Student: What surface does the binder cover on our target, the 14 kDa phosphohistidine phosphatase?

The target sequence is MANSAEVDDKNYHILNSFTDVDIDESGTFKYILIKLTDRRSSSSKFIVRGYSWASYHADILDRLTASFEAASLTVECVGGGRIRRNENEILVYGYSTGFGRADHTITAERLRKAFPTLKISYSNDGY

The starting design, a 92-residue minibinder, is GREILEQLAAFFDRQEEVLRARGDEPMLPRLRAARSRVRRRLREGLPILSQLVQRVRAFGAALAESDPEAYRPQIAEVRRLHEELRAAFDAQ

The two are predicted to dock like this:
Amino acid sequence: MANSAEVDDKNYHILNSFTDVDIDESGTFKYILIKLTDRRSSSSKFIVRGYSWASYHADILDRLTASFEAASLTVECVGGGRIRRNENEILVYGYSTGFGRADHTITAERLRKAFPTLKISYSNDGY
Amino acid sequence: GREILEQLAAFFDRQEEVLRARGDEPMLPRLRAARSRVRRRLREGLPILSQLVQRVRAFGAALAESDPEAYRPQIAEVRRLHEELRAAFDAQ
């Protein structure tokens, strides 16, 4: 057990083992919004994942799904888009041709919590 | 069921034939990886149908992102298979 077991055992939930946001530090890259569900408790959360190495939105899901399933979580991509990030701002926009447009308001909320000093905005336009 | 397994195998065989005939070098490895992921889940025991649904949906998304017009029939096939898998999942 190498993760958060020592932090709060009586309140440990497997969903907390996966950060709400993991995205590259800068650039313009594809992202997906993922709904993780713990089948035991029926609890769920949305997480944001975006990376410059992803040629397609599906690449992100394909790379990450095994780790979620190993933790006994149900994983569902609920849309995608693109993130443009620099040292001052993050813009969330666009859509995935195959997965559809993510609800960028959810993504922006997660990003504001993760990066409280950055200006976070979104647009339902673009690709 | 056994019928779903046969459908998955036939699905992957048909996609391989189409991609090879078109010479789509970037998409062939993606198909083969998707097939490998499905086989791994089946080999690891009793897979949850939602896991298979996500693998099939991810491949369909890659086709749509690559060339939605050229792969229109294949995307439709993915959609039909996705619907059948989800129906089997919802019946659980």

Tutor: Its second and third helices cover the target helix running from His57 to Glu69, nearby strands, and loops carrying Tyr56, Thr97, Gly98 and Phe99. All structures and binding outcomes here are computed, with no experiment behind them. Each trial mutates the binder and is compared with the reference, the best design so far.

Student: Is glutamine 51 to alanine, alanine 64 to methionine and glutamate 65 to isoleucine a predicted improvement?

Tutor: No, a large step backward, with no reliable placement on the target. These third-helix positions touch the target's Glu69, Thr97 and Tyr56, respectively. The binder's Glu65 also forms a salt bridge with target Lys30 and hydrogen-bonds to His57, which isoleucine's hydrocarbon side chain cannot do.

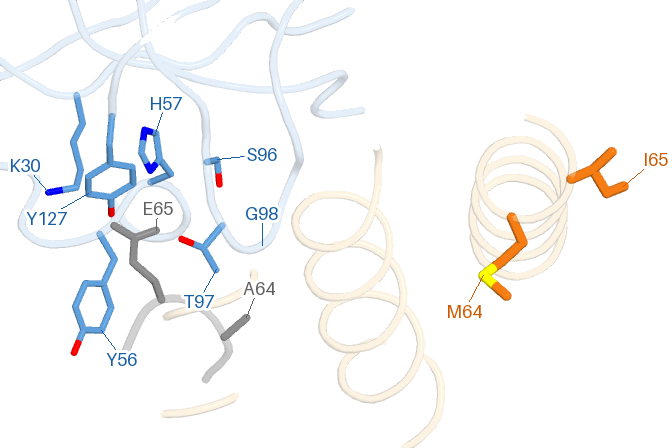
Glutamate 65 to isoleucine and alanine 64 to methionine, overlaid on the earlier pose near target Lys30, His57 and Thr97, with old side chains gray, new ones orange and target residues blue. The close-ups each come from a single predicted structure, whose polar contacts are dashed; the text goes by what most predictions agree on, which may be fewer bonds.

Student: Would you keep glutamine 51 to glutamate with arginine 57 to glutamate?

Tutor: Drop it; predicted binding suffers badly, and the pose is uncertain. The first mutation puts negative charge beside the target's Glu69, probably causing repulsion. The second removes an arginine that rests on target Phe99 and hydrogen-bonds to the Cys77 backbone.

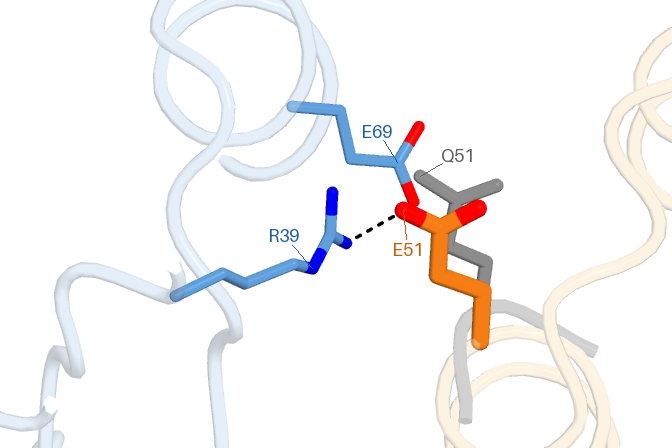
Glutamine 51 to glutamate, with target Arg39 and Glu69.

Student: What do arginine 37 to leucine and glutamate 65 to leucine do to predicted affinity?

Tutor: They lower it sharply, leaving no dependable pose. Arg37, on the binder's second helix, pairs with target Asp62, as Glu65 does with target Lys30. Leucines can replace neither salt bridge.

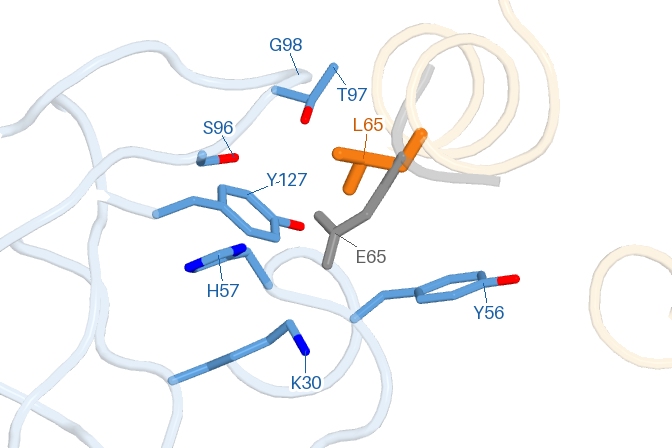
Glutamate 65 to leucine, overlaid on the earlier pose near target Lys30, Tyr56 and His57.

Student: Does arginine 55 to asparagine with glutamate 65 to valine improve on the reference?

Tutor: No, it is predicted to be far worse, with no settled pose. The binder's third-helix Arg55 forms a salt bridge with target Glu69. Asparagine is shorter and neutral, while valine gives up glutamate's polar bonds, and both tend to suit helices poorly.

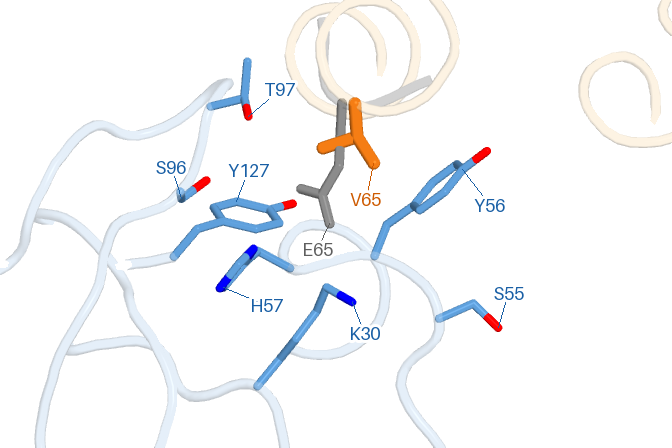
Glutamate 65 to valine, overlaid on the earlier pose near target Lys30 and His57.

Student: Keep or drop arginine 57 to phenylalanine with glutamate 65 to alanine?

Tutor: Drop it; modelled binding falls steeply, and docking is uncertain. Phenylalanine could in principle pack against target Phe99, but alanine offers nothing to target Lys30 or His57, which might mask any benefit.

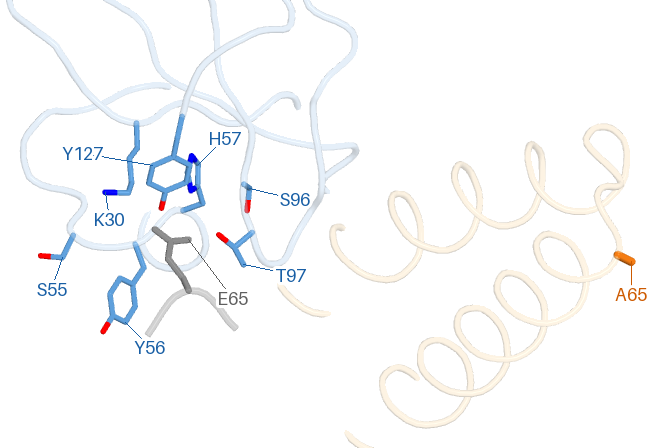
Glutamate 65 to alanine, overlaid on the earlier pose near target Lys30 and His57.

Student: Tell me what arginine 37 to asparagine, isoleucine 48 to glutamine and glutamate 65 to tyrosine do to affinity.

Tutor: The prediction lowers it greatly and gives no trustworthy pose. The binder's loop residue Ile48 only grazes target Arg39, so the likelier cost is losing the charges that pair with target Asp62 and Lys30.

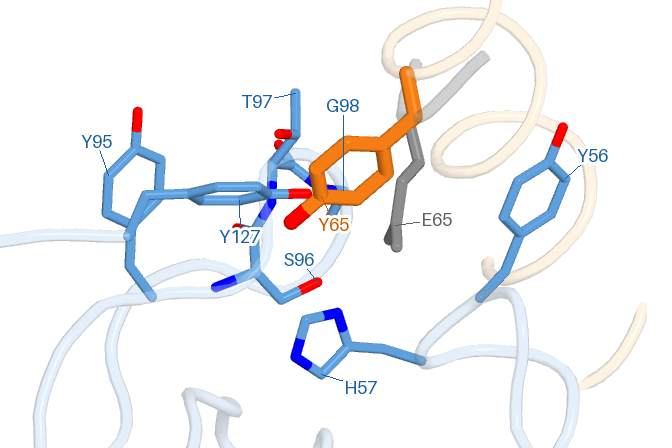
Glutamate 65 to tyrosine, overlaid on the earlier pose near target Tyr56, His57 and Tyr95.

Student: Is arginine 37 to phenylalanine, arginine 57 to leucine and glutamate 65 to aspartate an improvement?

Tutor: No, a large predicted setback, again without a secure pose. Aspartate keeps the charge but may be too short to reach target Lys30 and His57. The arginines' bonds to target Asp62 and Cys77 go too, so aspartate cannot be judged alone.

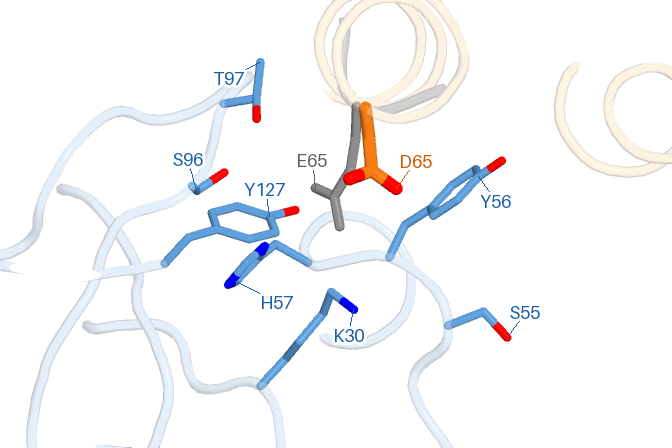
Glutamate 65 to aspartate, overlaid on the earlier pose near target Lys30 and His57.

Student: Would you keep methionine 27 to phenylalanine with arginine 41 to valine?

Tutor: Drop it; predicted binding suffers, and the placement is unreliable. On the binder's second helix, flexible Met27 lies against target Tyr56, where a rigid ring may fit less well. Valine also gives up Arg41's salt bridge with target Glu69.

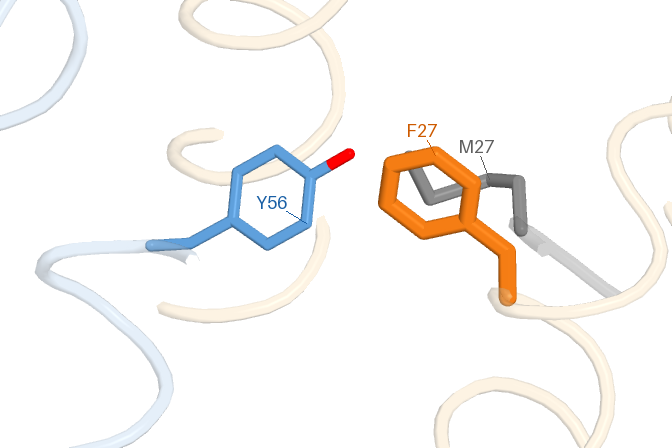
Methionine 27 to phenylalanine, with target Tyr56.

Student: How does affinity respond to glutamine 15 to asparagine, arginine 57 to tryptophan and alanine 62 to tryptophan?

Tutor: It rises greatly in the prediction, and this becomes the reference. The binder's Ala62, on the third helix, touches only target Tyr56. Tryptophan there also packs against Ala58 and Asp62 and hydrogen-bonds to Asp59, so its broad ring and NH group plausibly suit this partly acidic patch.

The binder's Trp57 stays against target Phe99 but gives up the Cys77 hydrogen bond, and its Arg37 loses packing on target Asp62 while keeping the salt bridge. Position 15, on the first helix, has no lasting target contact before or after. The tryptophans are the likely cause, though neither is tested alone.

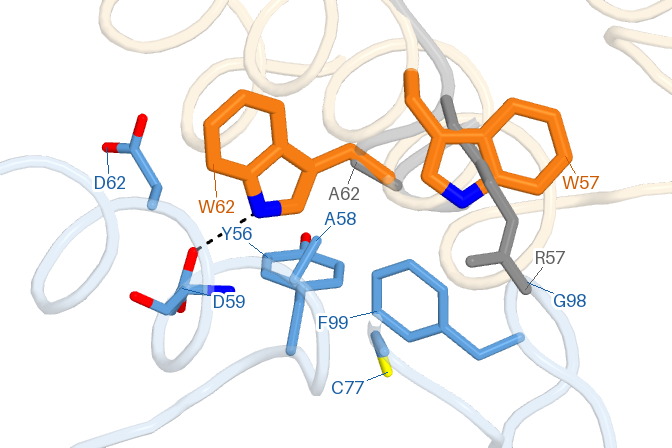
Alanine 62 to tryptophan and arginine 57 to tryptophan, with target Tyr56, Asp59, Asp62 and Phe99.

Student: Is proline 47 to arginine, alanine 61 to arginine and tryptophan 62 to lysine better than this reference?

Tutor: No, it is predicted to be much worse, with no convincing pose. The binder's Pro47 sits in a loop without steady target contact. Its Ala61 fits against target Gly98 and Phe99, where arginine may be too bulky. Lysine could complement the target's Asp59 and Asp62, but lacks tryptophan's flat packing surface.

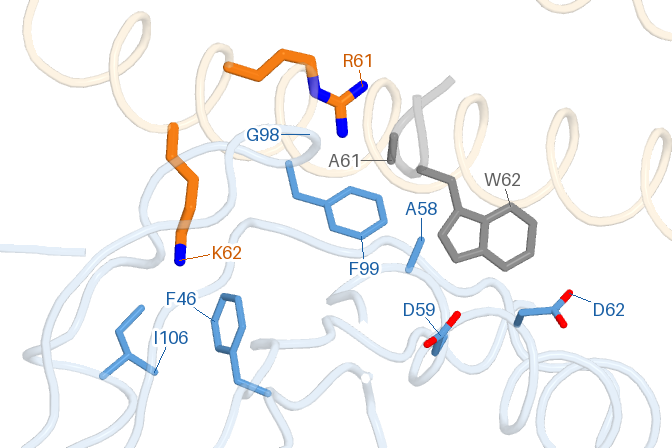
Tryptophan 62 to lysine and alanine 61 to arginine, overlaid on the earlier pose near target Asp59, Asp62, Gly98 and Phe99.

Student: Keep or drop phenylalanine 11 to tyrosine with leucine 19 to isoleucine?

Tutor: Keep it; predicted binding improves, making this the reference. Neither first-helix position touches the target steadily, before or after. The binder's Arg55 gains packing on target Thr65, perhaps through a subtle shift of the helices, but the contacts don't establish a cause.

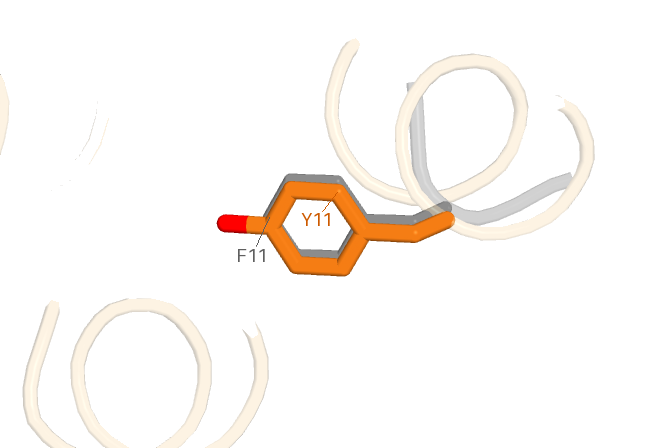
Phenylalanine 11 to tyrosine, with no target residue close enough to draw.

Student: What happens to affinity with glutamate 17 to alanine, serine 36 to glutamate and aspartate 90 to glutamate?

Tutor: The predicted affinity drops sharply. These positions, on the first, second and fourth helices, have no steady target contact in either design. The binder's Gln51 even gains packing on target Glu69, so the contacts leave the loss unexplained.

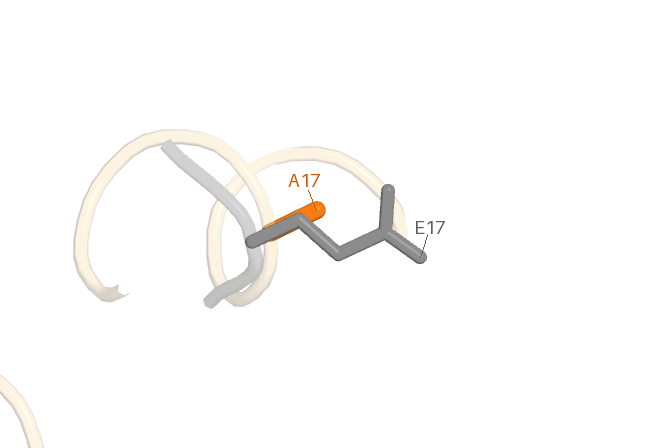
Glutamate 17 to alanine, with no target residue close enough to draw.

Student: Does arginine 55 to lysine with alanine 58 to arginine improve things?

Tutor: No, it's a large step backward in the prediction. The binder's Lys55 pairs with target Asp62, abandoning arginine's contacts with Thr65 and Glu69. Position 58, which as alanine just brushes target Ala58 and Leu61, now packs on Leu61 and Asp62 and also forms a salt bridge with that aspartate.

The binder's Gln51 gains a hydrogen bond to target Glu69, but its Arg37 loses target Asp62, and its Ala64 and Pro68 leave target Thr97. The new charges seem to compete for one partner and displace existing contacts.

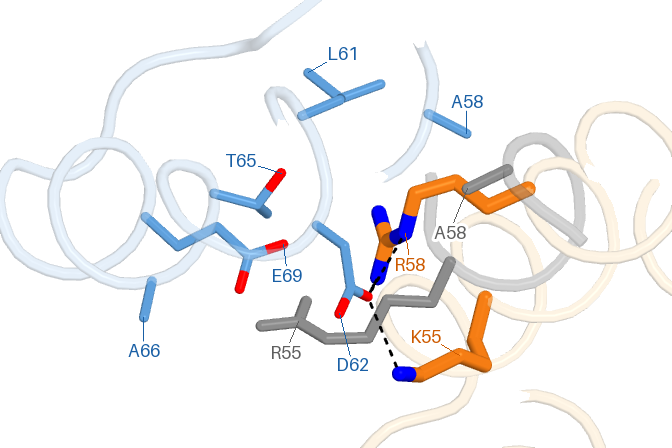
Alanine 58 to arginine and arginine 55 to lysine, with target Leu61, Asp62, Thr65 and Glu69.

Student: Would you keep leucine 49 to serine with aspartate 90 to glutamate?

Tutor: Drop it; computed binding suffers heavily. Neither position contacts the target steadily, yet the binder's Met27 and Arg30 come off target Tyr56, and its Arg37 loses target Asp62. Its Gln51, Arg55 and Glu65 gain contacts with target Glu69, Asp62 and Ser96, respectively, apparently without compensating. Losing a third-helix leucine may loosen the binder's own packing.

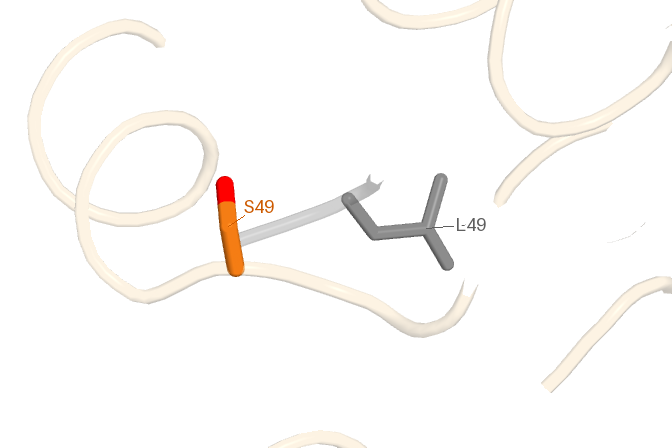
Leucine 49 to serine, with no target residue close enough to draw.

Student: And what does leucine 49 to serine with proline 73 to glutamate do to affinity?

Tutor: It lowers it in the prediction. Position 73, on the fourth helix, also lacks steady target contact. The binder's Arg55 switches from target Glu69 to Asp62 and its Pro68 leaves target Thr97, while its Gln51 settles against target Thr65 and Glu69. Both Ser49 variants rearrange the interface, suggesting that the leucine supports it indirectly.

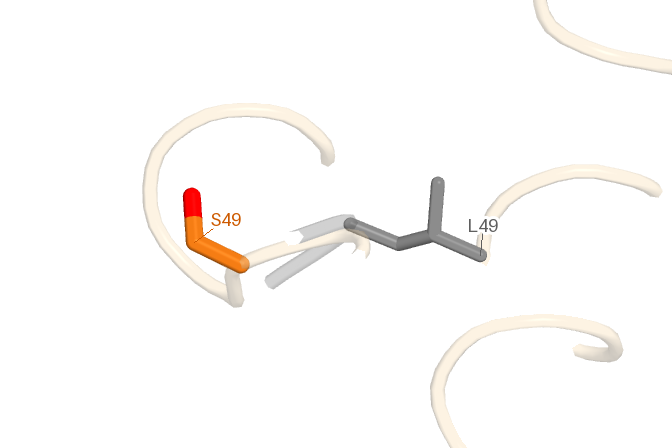
Leucine 49 to serine, with the old binder overlaid on the new pose and no target residue close enough to draw.

Student: Is arginine 55 to histidine, alanine 61 to asparagine and tryptophan 62 to methionine an improvement?

Tutor: No, it is predicted to be far worse, with no reliable pose. Histidine is short and mostly neutral, a poor partner for target Glu69. Asparagine may crowd target Gly98 and Phe99, and methionine lacks the ring NH that can bond to target Asp59.

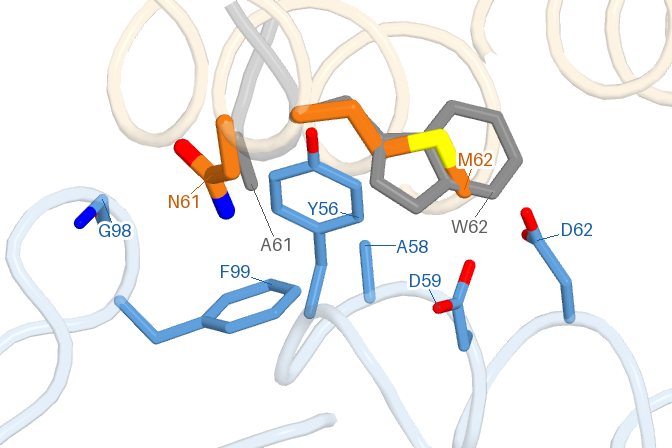
Tryptophan 62 to methionine and alanine 61 to asparagine, with target Tyr56, Asp59, Gly98 and Phe99.

Student: Which design comes out best overall?

Tutor: The one carrying Tyr11, Asn15, Ile19, Trp57 and Trp62. It is predicted to bind far better than the start, with a confidently modelled interface.

Its sequence is GREILEQLAAYFDRNEEVIRARGDEPMLPRLRAARSRVRRRLREGLPILSQLVQRVWAFGAWLAESDPEAYRPQIAEVRRLHEELRAAFDAQ

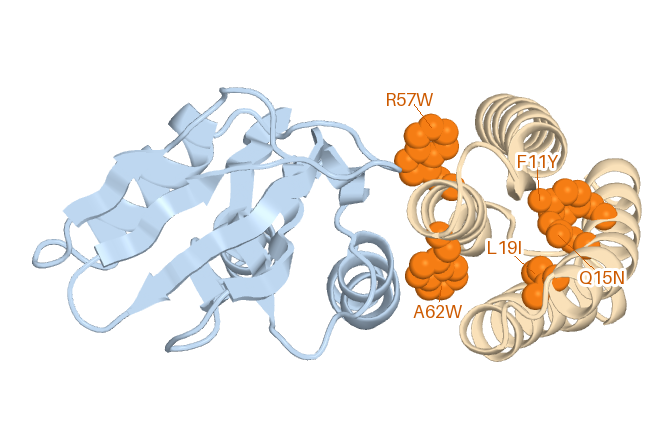
The final complex, with the target pale blue, the binder pale orange and side chains that differ from the start as orange spheres.

Student: So what does this target want from a binder?

Tutor: The predictions favor large aromatics at binder positions 57 and 62, the first against target Phe99, the second spanning Tyr56, Ala58, Asp59 and Asp62. They favor small alanines at binder positions 61 and 64 against the target's Thr97 to Phe99 loop, and glutamate at 65 for target Lys30 and His57. The binder's arginines at 30, 37 and 55 meet target Asp59, Asp62 and Glu69, while its Met27, Gln54 and Pro68 rest on target Tyr56, Val75 and Thr97.

Since the mutations always come in groups, each preference is an inference. Still, the predictions argue against replacing the binder's Glu65 or Trp62, enlarging its Ala61, crowding target Asp62 with extra positive charges, or assuming that residues outside the interface, such as the binder's Leu49, are free to change.